The target is a DUF2795 domain-containing protein from Labedella, and the sequence used here may be just one domain of it.

Target sequence: MTGADDRETETTRYLDDIAVFARGIAFPAARSDLLLQAILAHATPRLIGELRSLPDSVFADADALRGALRDR

The binding site is mostly helical, with loops along its edges. The binder is a nanobody, numbered sequentially along its chain rather than by an antibody scheme.

Starting sequence: QVQLQESGGGLVQAGGSLRLSCAASGNTFSILATGWYRQAPGKEREFVASISRRGSTNYADSVKGRFTISRDNAKNTVYLQMNSLKPEDTAVYYCAVVTYNPYNPSGFDEYWGQGTQVTVSS

Here is the predicted structure of the unmutated complex.
């Protein structure tokens, strides 16, 4: 196993973390709703940081959220 | 620091109503959002409703149309009005807040109340 495999594993875990998180969210959701739920669920600092960097808007569904997180 | 005190729980018949209160004290100006969560025996704690500093609200699908979250800023208190209660709403209800803290790795602190029991009989 190489360092590249470790980075791919970490990226896969992050994408899985987003998928798990988004399934638990009642949409539409504002950024503050996402932060509240992520913080209280003890989401990773990476996911919390990415949520904090999102525009202060309302996300209509999980696809909108996932798209916003990919675009960064 | 923030301290939270829940009240208003109890035993109620199906179809009945209860109002829960979450009174906050301490550094309440740092509160970003307040949420209600519940935990039934043998289940994971689940999100019920939230209200942000700006007044934006969010509800779990299972409670939409039945529960209403609101805030009285003068009293530093958040309420959960629960109408049309069902036996499946039986749980311990917790209020929680998140506050900004740049010295925490996540950038935030969390605070929880002790919980208040709601029991809905059929």
């Amino acid at each position: 196993m190489t360092g590249a495999d470790d980075r791919e594993t970490e990226t896969t875990r992050y994408l899985d973390d987003i998928a798990v998180f988004a399934r638990g969210i009642a949409f539409p959701a504002a950024r503050s709703d996402l932060l509240l739920q992520a913080i209280l669920a003890h989401a990773t600092p990476r996911l919390i940081g990415e949520l904090r960097s999102l525009p202060d808007s309302v996300f209509a569904d999980a696809d909108a959220l996932r798209g916003a997180l990919r675009d960064r | 620091q923030v301290q939270l005190q829940e009240s208003g729980g109890g035993l109620v018949q199906a179809g009945g109503s209860l109002r829960l209160s979450c009174a906050a004290s301490g550094n309440t100006f740092s509160i970003l959002a307040t949420g209600w969560y519940r935990q039934a025996p043998g289940k994971e704690r689940e999100f019920v409703a939230s209200i942000s500093r700006r007044g934006s609200t969010n509800y779990a699908d299972s409670v939409k149309g039945r529960f209403t979250i609101s805030r009285d800023n003068a009293k530093n208190t958040v309420y959960l009005q629960m109408n049309s209660l069902k036996p499946e709403d039986t749980a311990v209800y917790y209020c929680a807040v998140v506050t900004y803290n740049p010295y925490n790795p996540s950038g935030f602190d969390e605070y929880w109340g002790q919980g208040t029991q709601v029991t809905v009989s059929s």

The target's Leu35, Leu36, Ile39, Leu40 and Ile48 form a hydrophobic patch, bordered by Asp33, Gln37 and Arg52. Its loops contribute the stretch from Ala26 to Ala30, along with His42 and Asp56. At the start, the binder's Tyr37, Ala96, Val98 and Trp112 gather around the target's Leu40, while CDR2 makes polar contacts beside the patch. All structures and binding effects described here are predictions, and none is a measurement.

The first design is Tyr59Gln + Glu110Leu. The binder's Tyr59, in CDR2, grazes the target's Ala26, while Glu110, in CDR3, rests against the target's Leu40 and His42 and hydrogen-bonds to the histidine. This variant is predicted to engage the target far less strongly than the start, which remains the current lead. No reliable bound structure emerges. Leucine cannot keep the hydrogen bond, but either swap could be responsible.

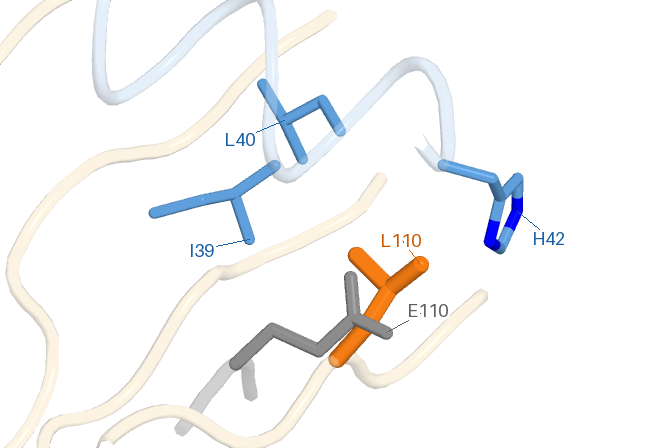
Glu110Leu is shown with the old side chain in gray, the new one in orange, and the target's Ile39, Leu40 and His42 in blue. Here and below, any dashes link polar atoms that lie close in one sampled model; the text goes by what most predictions agree on, which may be fewer bonds.

Ser50Pro + Gly107Asn replaces a CDR2 serine that hydrogen-bonds to the target's Asp33 and a CDR3 glycine that skims the target's Arg52. Predicted binding is severely impaired, and the binder's placement is uncertain. Proline removes a hydroxyl and may distort the strand, while asparagine may restrict a flexible loop; the two effects cannot be separated.

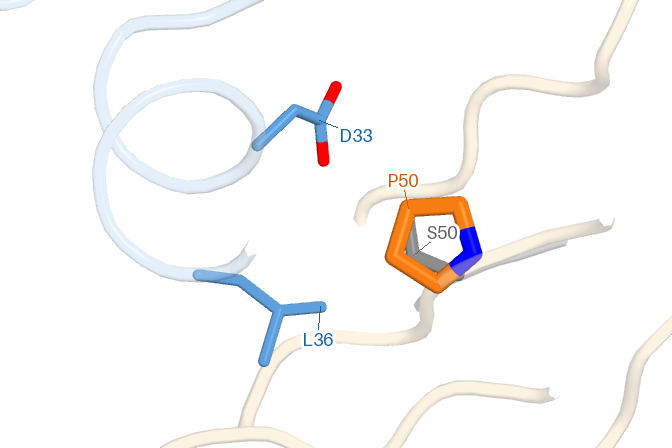
Ser50Pro is shown with the target's Asp33 and Leu36.

Ala33Ser changes a CDR1 residue lying against the target's Leu36. The swap is a predicted improvement for binding, and this design becomes the current lead. Serine keeps the Leu36 contact. Elsewhere, the binder's Pro105 meets the target's Pro45, Asn58 loses its hydrogen bond to the target's Pro28 backbone, and Phe108 leaves the target's Leu35. The loops may settle slightly differently, but these contacts do not clearly explain the gain.

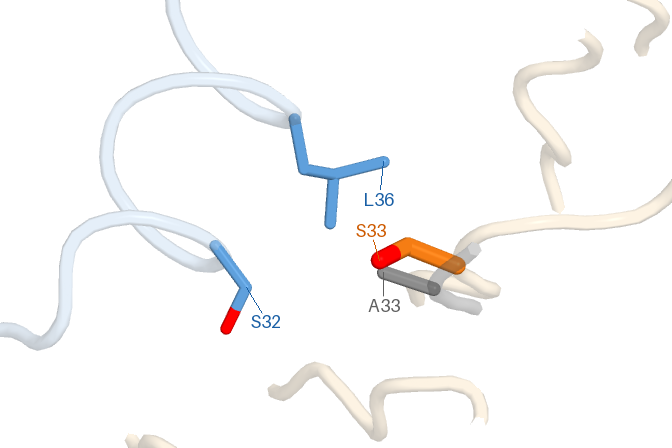
Ala33Ser is shown with the target's Ser32 and Leu36.

Ser52Leu alters a CDR2 residue in light contact with the target's Ser32. Predicted affinity is badly compromised, with no dependable model of the complex. A branched, hydrophobic side chain may be too bulky for this polar edge of the site.

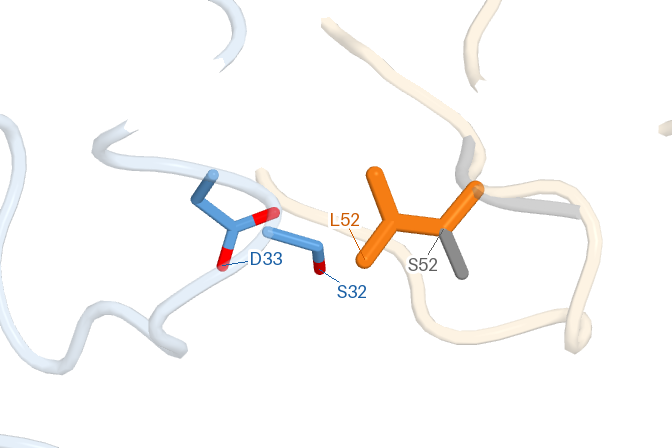
Ser52Leu is overlaid on the earlier design's pose, near the target's Ser32 and Asp33.

Glu110Arg reverses the charge of the binder residue that meets the target's Leu40 and His42. The variant is expected to bind far less strongly than the current lead, and it finds no convincing pose. Arginine is longer than glutamate and donates hydrogen bonds rather than accepting them, so it probably makes a poor partner for this histidine.

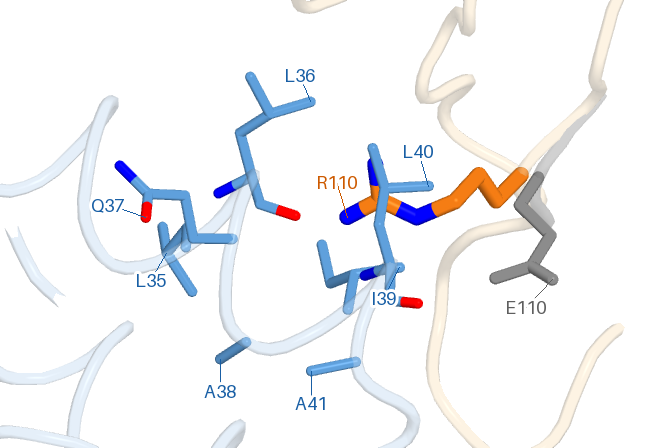
Glu110Arg is overlaid on the earlier design's pose, beside the target's Leu35 through Ala41.

Glu110Gln gives the same partner of the target's His42 a neutral amide of nearly identical shape. In the prediction, binding is greatly impaired, and the contacts cannot be read reliably. Since glutamine retains both reach and the ability to hydrogen-bond, the negative charge appears to matter.

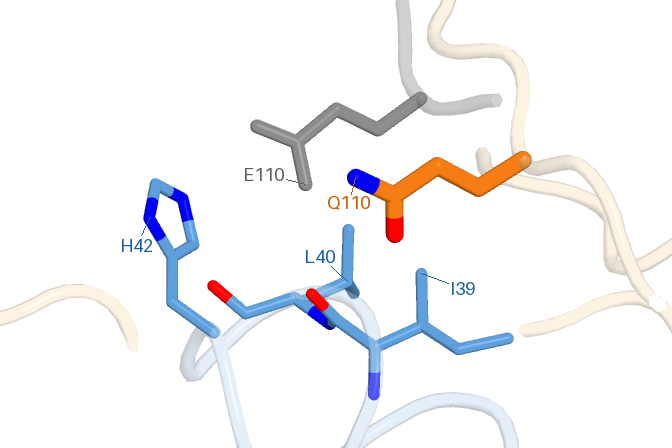
Glu110Gln is shown with the target's Ile39, Leu40 and His42.

Ser106Asp + Glu110Asp puts two aspartates in CDR3. Ser106 brushes the target's Pro45 and Ile48, and Glu110 bonds to the target's His42. Together the swaps are a large setback for predicted binding, leaving no trustworthy pose. The shorter acid at 110 may fall short of the histidine, or a charge at 106 may sit badly beside nonpolar residues.

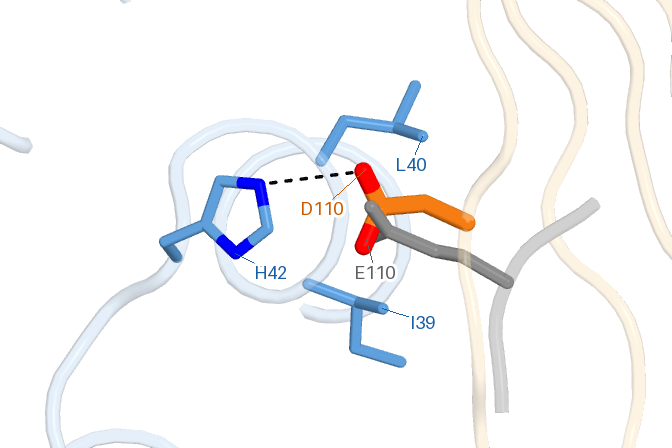
Glu110Asp is shown with the target's Ile39, Leu40 and His42.

Tyr100Arg replaces a CDR3 tyrosine that, in the current lead, only grazes the target's Arg52. Predicted affinity is improved, and the swap is carried forward with Ala33Ser. The new arginine lies close to Arg52, where like charges would normally repel, so the local contact does not explain the result. The benefit may be indirect, since the binder's Asn58 regains its hydrogen bond to the target's Pro28 backbone and adds one to the target's Asp33.

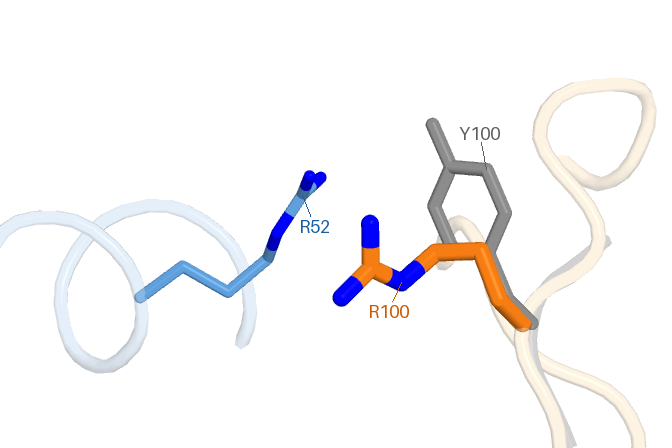
Tyr100Arg is shown with the target's Arg52.

The next design is Tyr59Leu + Phe108Tyr. The binder's Tyr59 skims the target's Ala26, and Phe108, in CDR3, lies against the target's Ile39, Ile48 and Arg52. This variant is predicted to engage the target more strongly than the current lead, and both swaps are kept. Tyr108 still covers the isoleucines and now hydrogen-bonds to Arg52, while Leu59 remains peripheral. The binder's framework Lys64 gains a hydrogen bond to the target's Phe27 backbone, and Asn58 loses the one to the target's Asp33. A ring tipped with a hydroxyl plausibly suits the border between hydrophobic and charged surface, though neither swap is tested alone.

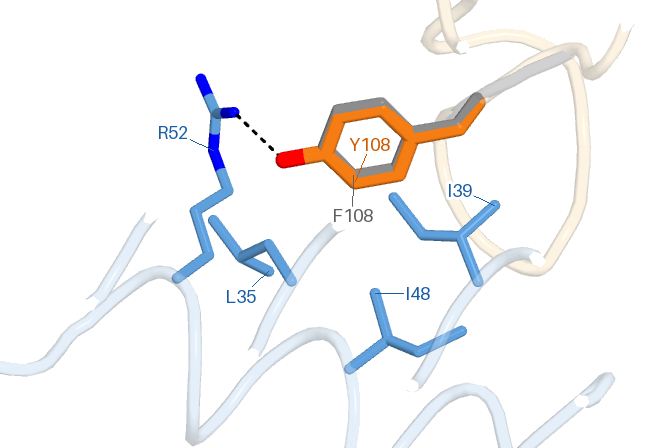
Phe108Tyr is shown with the target's Leu35, Ile39, Ile48 and Arg52.

Ser50Lys changes a CDR2 serine that now lightly touches the target's Asp33 and Leu36. Computed binding is severely impaired, with no well-defined complex. Although lysine could in principle pair with the aspartate, there is probably too little room for its long side chain.

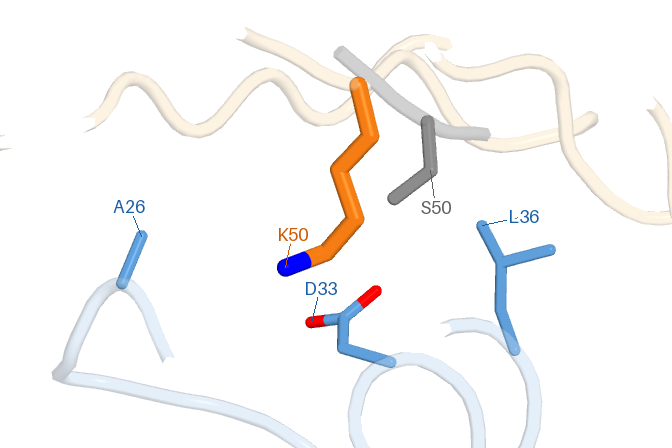
Ser50Lys is shown with the target's Ala26, Asp33 and Leu36.

Glu110Leu, now on its own, places a hydrophobic residue where the binder meets the target's Leu40 and His42. It is a major predicted setback for binding, and no reliable pose results. Whatever leucine might gain against Leu40 seems unable to replace the carboxylate's interaction with His42.

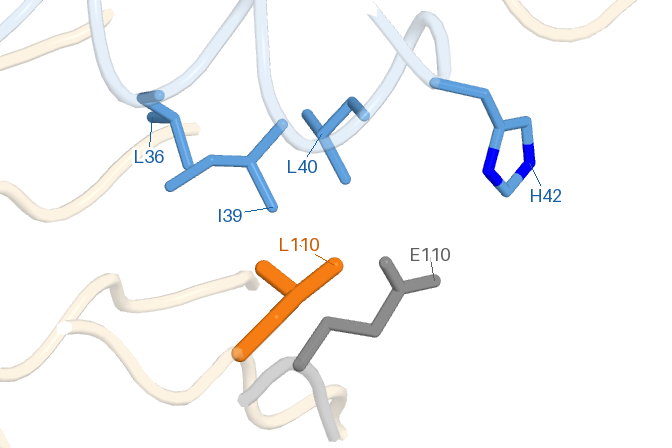
Glu110Leu is shown with the target's Leu36, Ile39, Leu40 and His42.

Thr34Phe enlarges a CDR1 residue in marginal contact with the target's Leu36. Predicted affinity is compromised. The ring makes no more of that contact than threonine does, although the binder's Ser50 gains a hydrogen bond to the target's Asp33. The contacts do not account for the loss; the added bulk may disturb the nanobody's own packing.

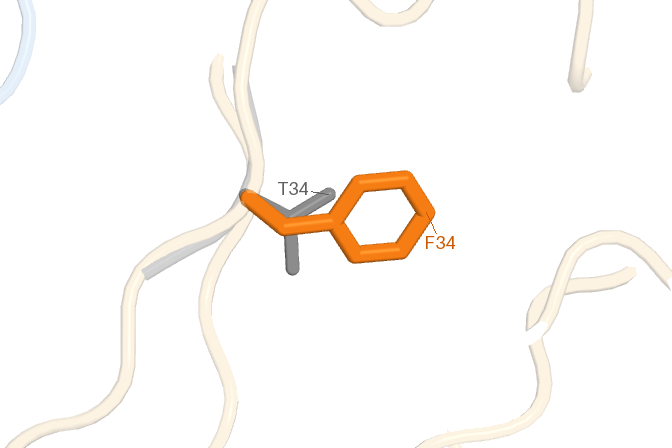
Thr34Phe is shown with no target residue near enough to draw.

Glu110Asp, also tried alone, keeps the charge facing the target's His42 but shortens the side chain by one carbon. The variant is modelled as binding far less strongly than the current lead. The binder shifts, and Asp110 forms a salt bridge with the target's Arg66 instead. The binder's Asn58 and Lys64 lose their hydrogen bonds to the target backbone from Ala26 to Pro28. Taken with the glutamine result, this suggests that the original pose needs both glutamate's length and its charge.

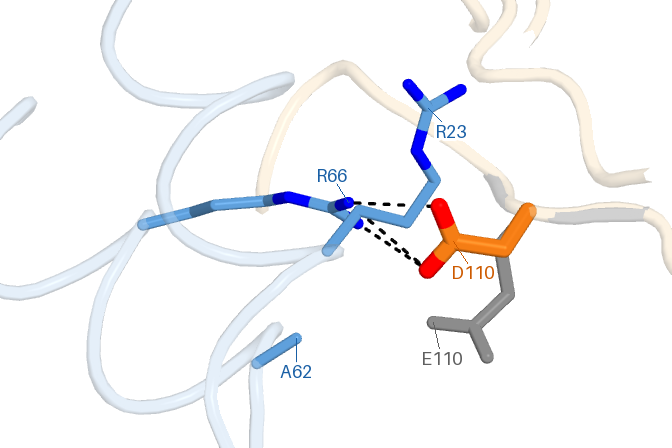
Glu110Asp is shown with the old binder overlaid on the new pose, near the target's Arg23, Ala62 and Arg66.

Ser106Gly + Tyr108Phe removes two hydroxyls from CDR3. Ser106 brushes the target's Pro45 and Ile48, while Tyr108 covers the target's Ile39 and Ile48 and bonds to its Arg52. Predicted binding is greatly impaired. Phe108 touches the same residues without the hydrogen bond, Gly106 just reaches Arg52, and the binder's Ser50 gains a bond to the target's Asp33. This fits a useful role for the tyrosine hydroxyl, but glycine may also loosen the loop.

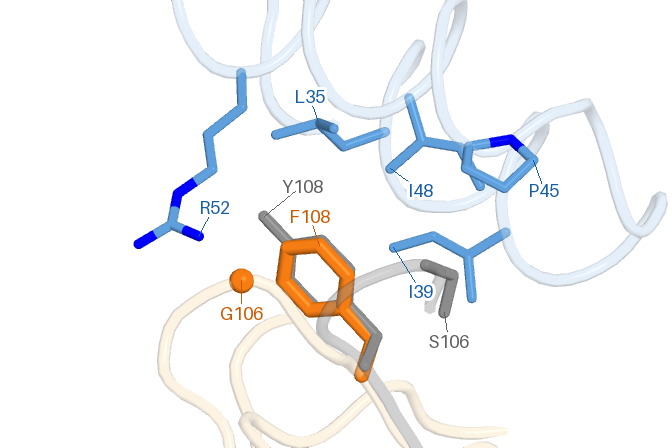
Ser106Gly + Tyr108Phe is shown with the target's Leu35, Ile39, Pro45, Ile48 and Arg52.

Arg54Gly + Arg100Tyr replaces two binder arginines. Arg54, in CDR2, forms a salt bridge with the target's Asp56, and Arg100 lies against the target's Arg52. The pair is a setback for predicted binding. Neither new residue keeps a consistent contact with the target, though the binder's Asn58 gains a hydrogen bond to the target's Asp33. The lost salt bridge and the reversal of an earlier favorable swap may both contribute.

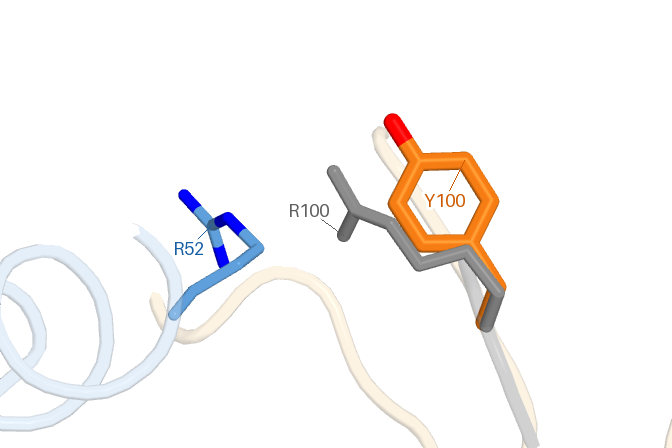
Arg100Tyr is shown with the target's Arg52.

Ser52Asn + Tyr108Pro changes the CDR2 serine that skims the target's Ser32 and the CDR3 tyrosine that meets the target's Ile39, Ile48 and Arg52. Predicted affinity is severely compromised, and the binder cannot be placed with confidence. Proline gives up both ring and hydroxyl and may bend the loop, although asparagine could also crowd position 52.

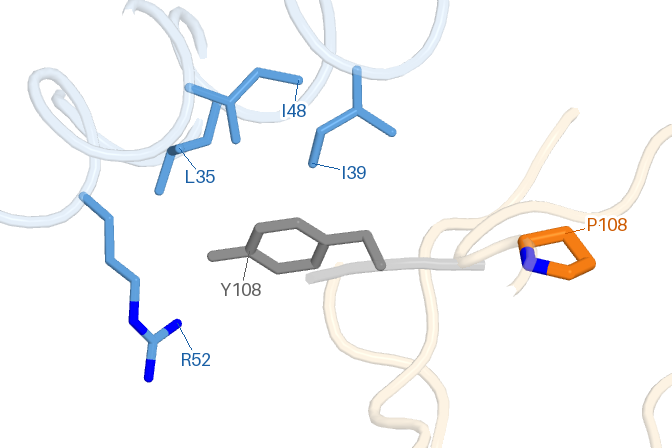
Tyr108Pro is overlaid on the earlier design's pose, near the target's Leu35, Ile39, Ile48 and Arg52.

Pro105His changes a CDR3 residue that grazes the target's Pro45. The variant is predicted to engage the target about as strongly as the current lead, which keeps its proline. Histidine makes the same faint contact, suggesting that this position lies at the rim, with room to spare.

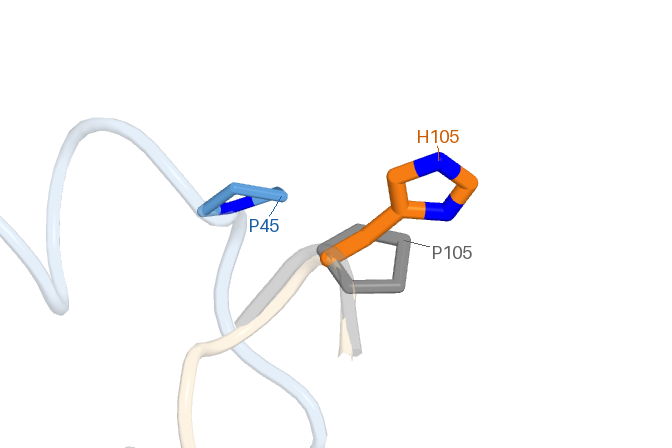
Pro105His is shown with the target's Pro45.

Asn58Asp alters the CDR2 residue that hydrogen-bonds to the target's backbone at Ala26 and Pro28 and rests on its Asp33. Computed binding is greatly impaired, and the pose is unresolved. Aspartate lacks the amide group that can donate hydrogen bonds to backbone carbonyls, and its charge probably repels Asp33.

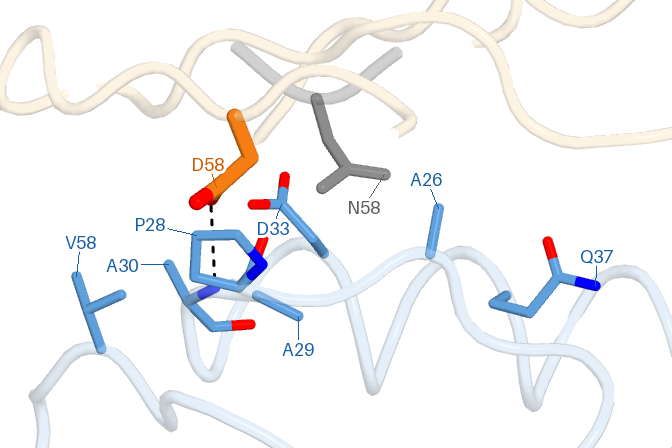
Asn58Asp is shown with nearby target residues, including Ala26, Pro28, Asp33 and Gln37.

Val98Phe enlarges a CDR3 residue nestled against the target's Leu36, Ile39 and Leu40. The swap is a large setback for predicted binding, and no dependable complex emerges. Both side chains are hydrophobic, so size is the likely problem: valine may already fill the available space.

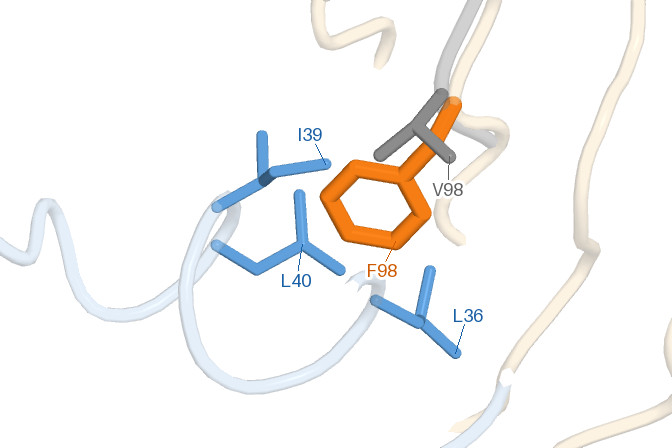
Val98Phe is overlaid on the earlier design's pose, near the target's Leu36, Ile39 and Leu40.

The best design overall carries Ala33Ser + Tyr59Leu + Tyr100Arg + Phe108Tyr. It is predicted to bind far better than the start, and its interface is modelled with confidence.

Final sequence: QVQLQESGGGLVQAGGSLRLSCAASGNTFSILSTGWYRQAPGKEREFVASISRRGSTNLADSVKGRFTISRDNAKNTVYLQMNSLKPEDTAVYYCAVVTRNPYNPSGYDEYWGQGTQVTVSS

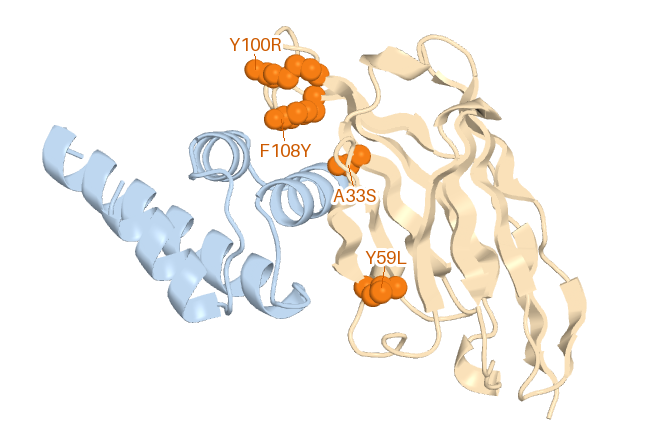
The final complex is shown with the target in pale blue, the binder in pale orange, and the side chains that differ from the start as orange spheres.

Against this target, the predictions favor a binder that fits closely over the hydrophobic patch and makes specific polar contacts around it. At the center, the binder's Tyr37, Ala96, Val98 and Trp112 surround the target's Leu40, with a compact hydrophobic side chain preferred at 98. The binder's Phe47 rests on the target's Gln37, and serine is favored over alanine at binder position 33, beside the target's Leu36.

Around the patch, the clearest preference is for glutamate at binder position 110, apparently for both its charge and its reach to the target's His42. The predictions also favor a neutral amide at 58, facing the target's backbone, and arginine over tyrosine at 100, for reasons the contacts leave unclear. Tyrosine at 108, spanning the target's Ile39, Ile48 and Arg52, and arginine at 54, paired with the target's Asp56, look worth keeping, though the evidence for both comes from paired swaps.

The changes to avoid, by these predictions, are replacing Glu110, putting an acid at 58, introducing proline at 50 or 108 (each tried only in a pair), and adding bulk at binder positions 34, 50, 52 or 98. Position 105 tolerates histidine, but a faint contact alone does not mean that a residue is free to change.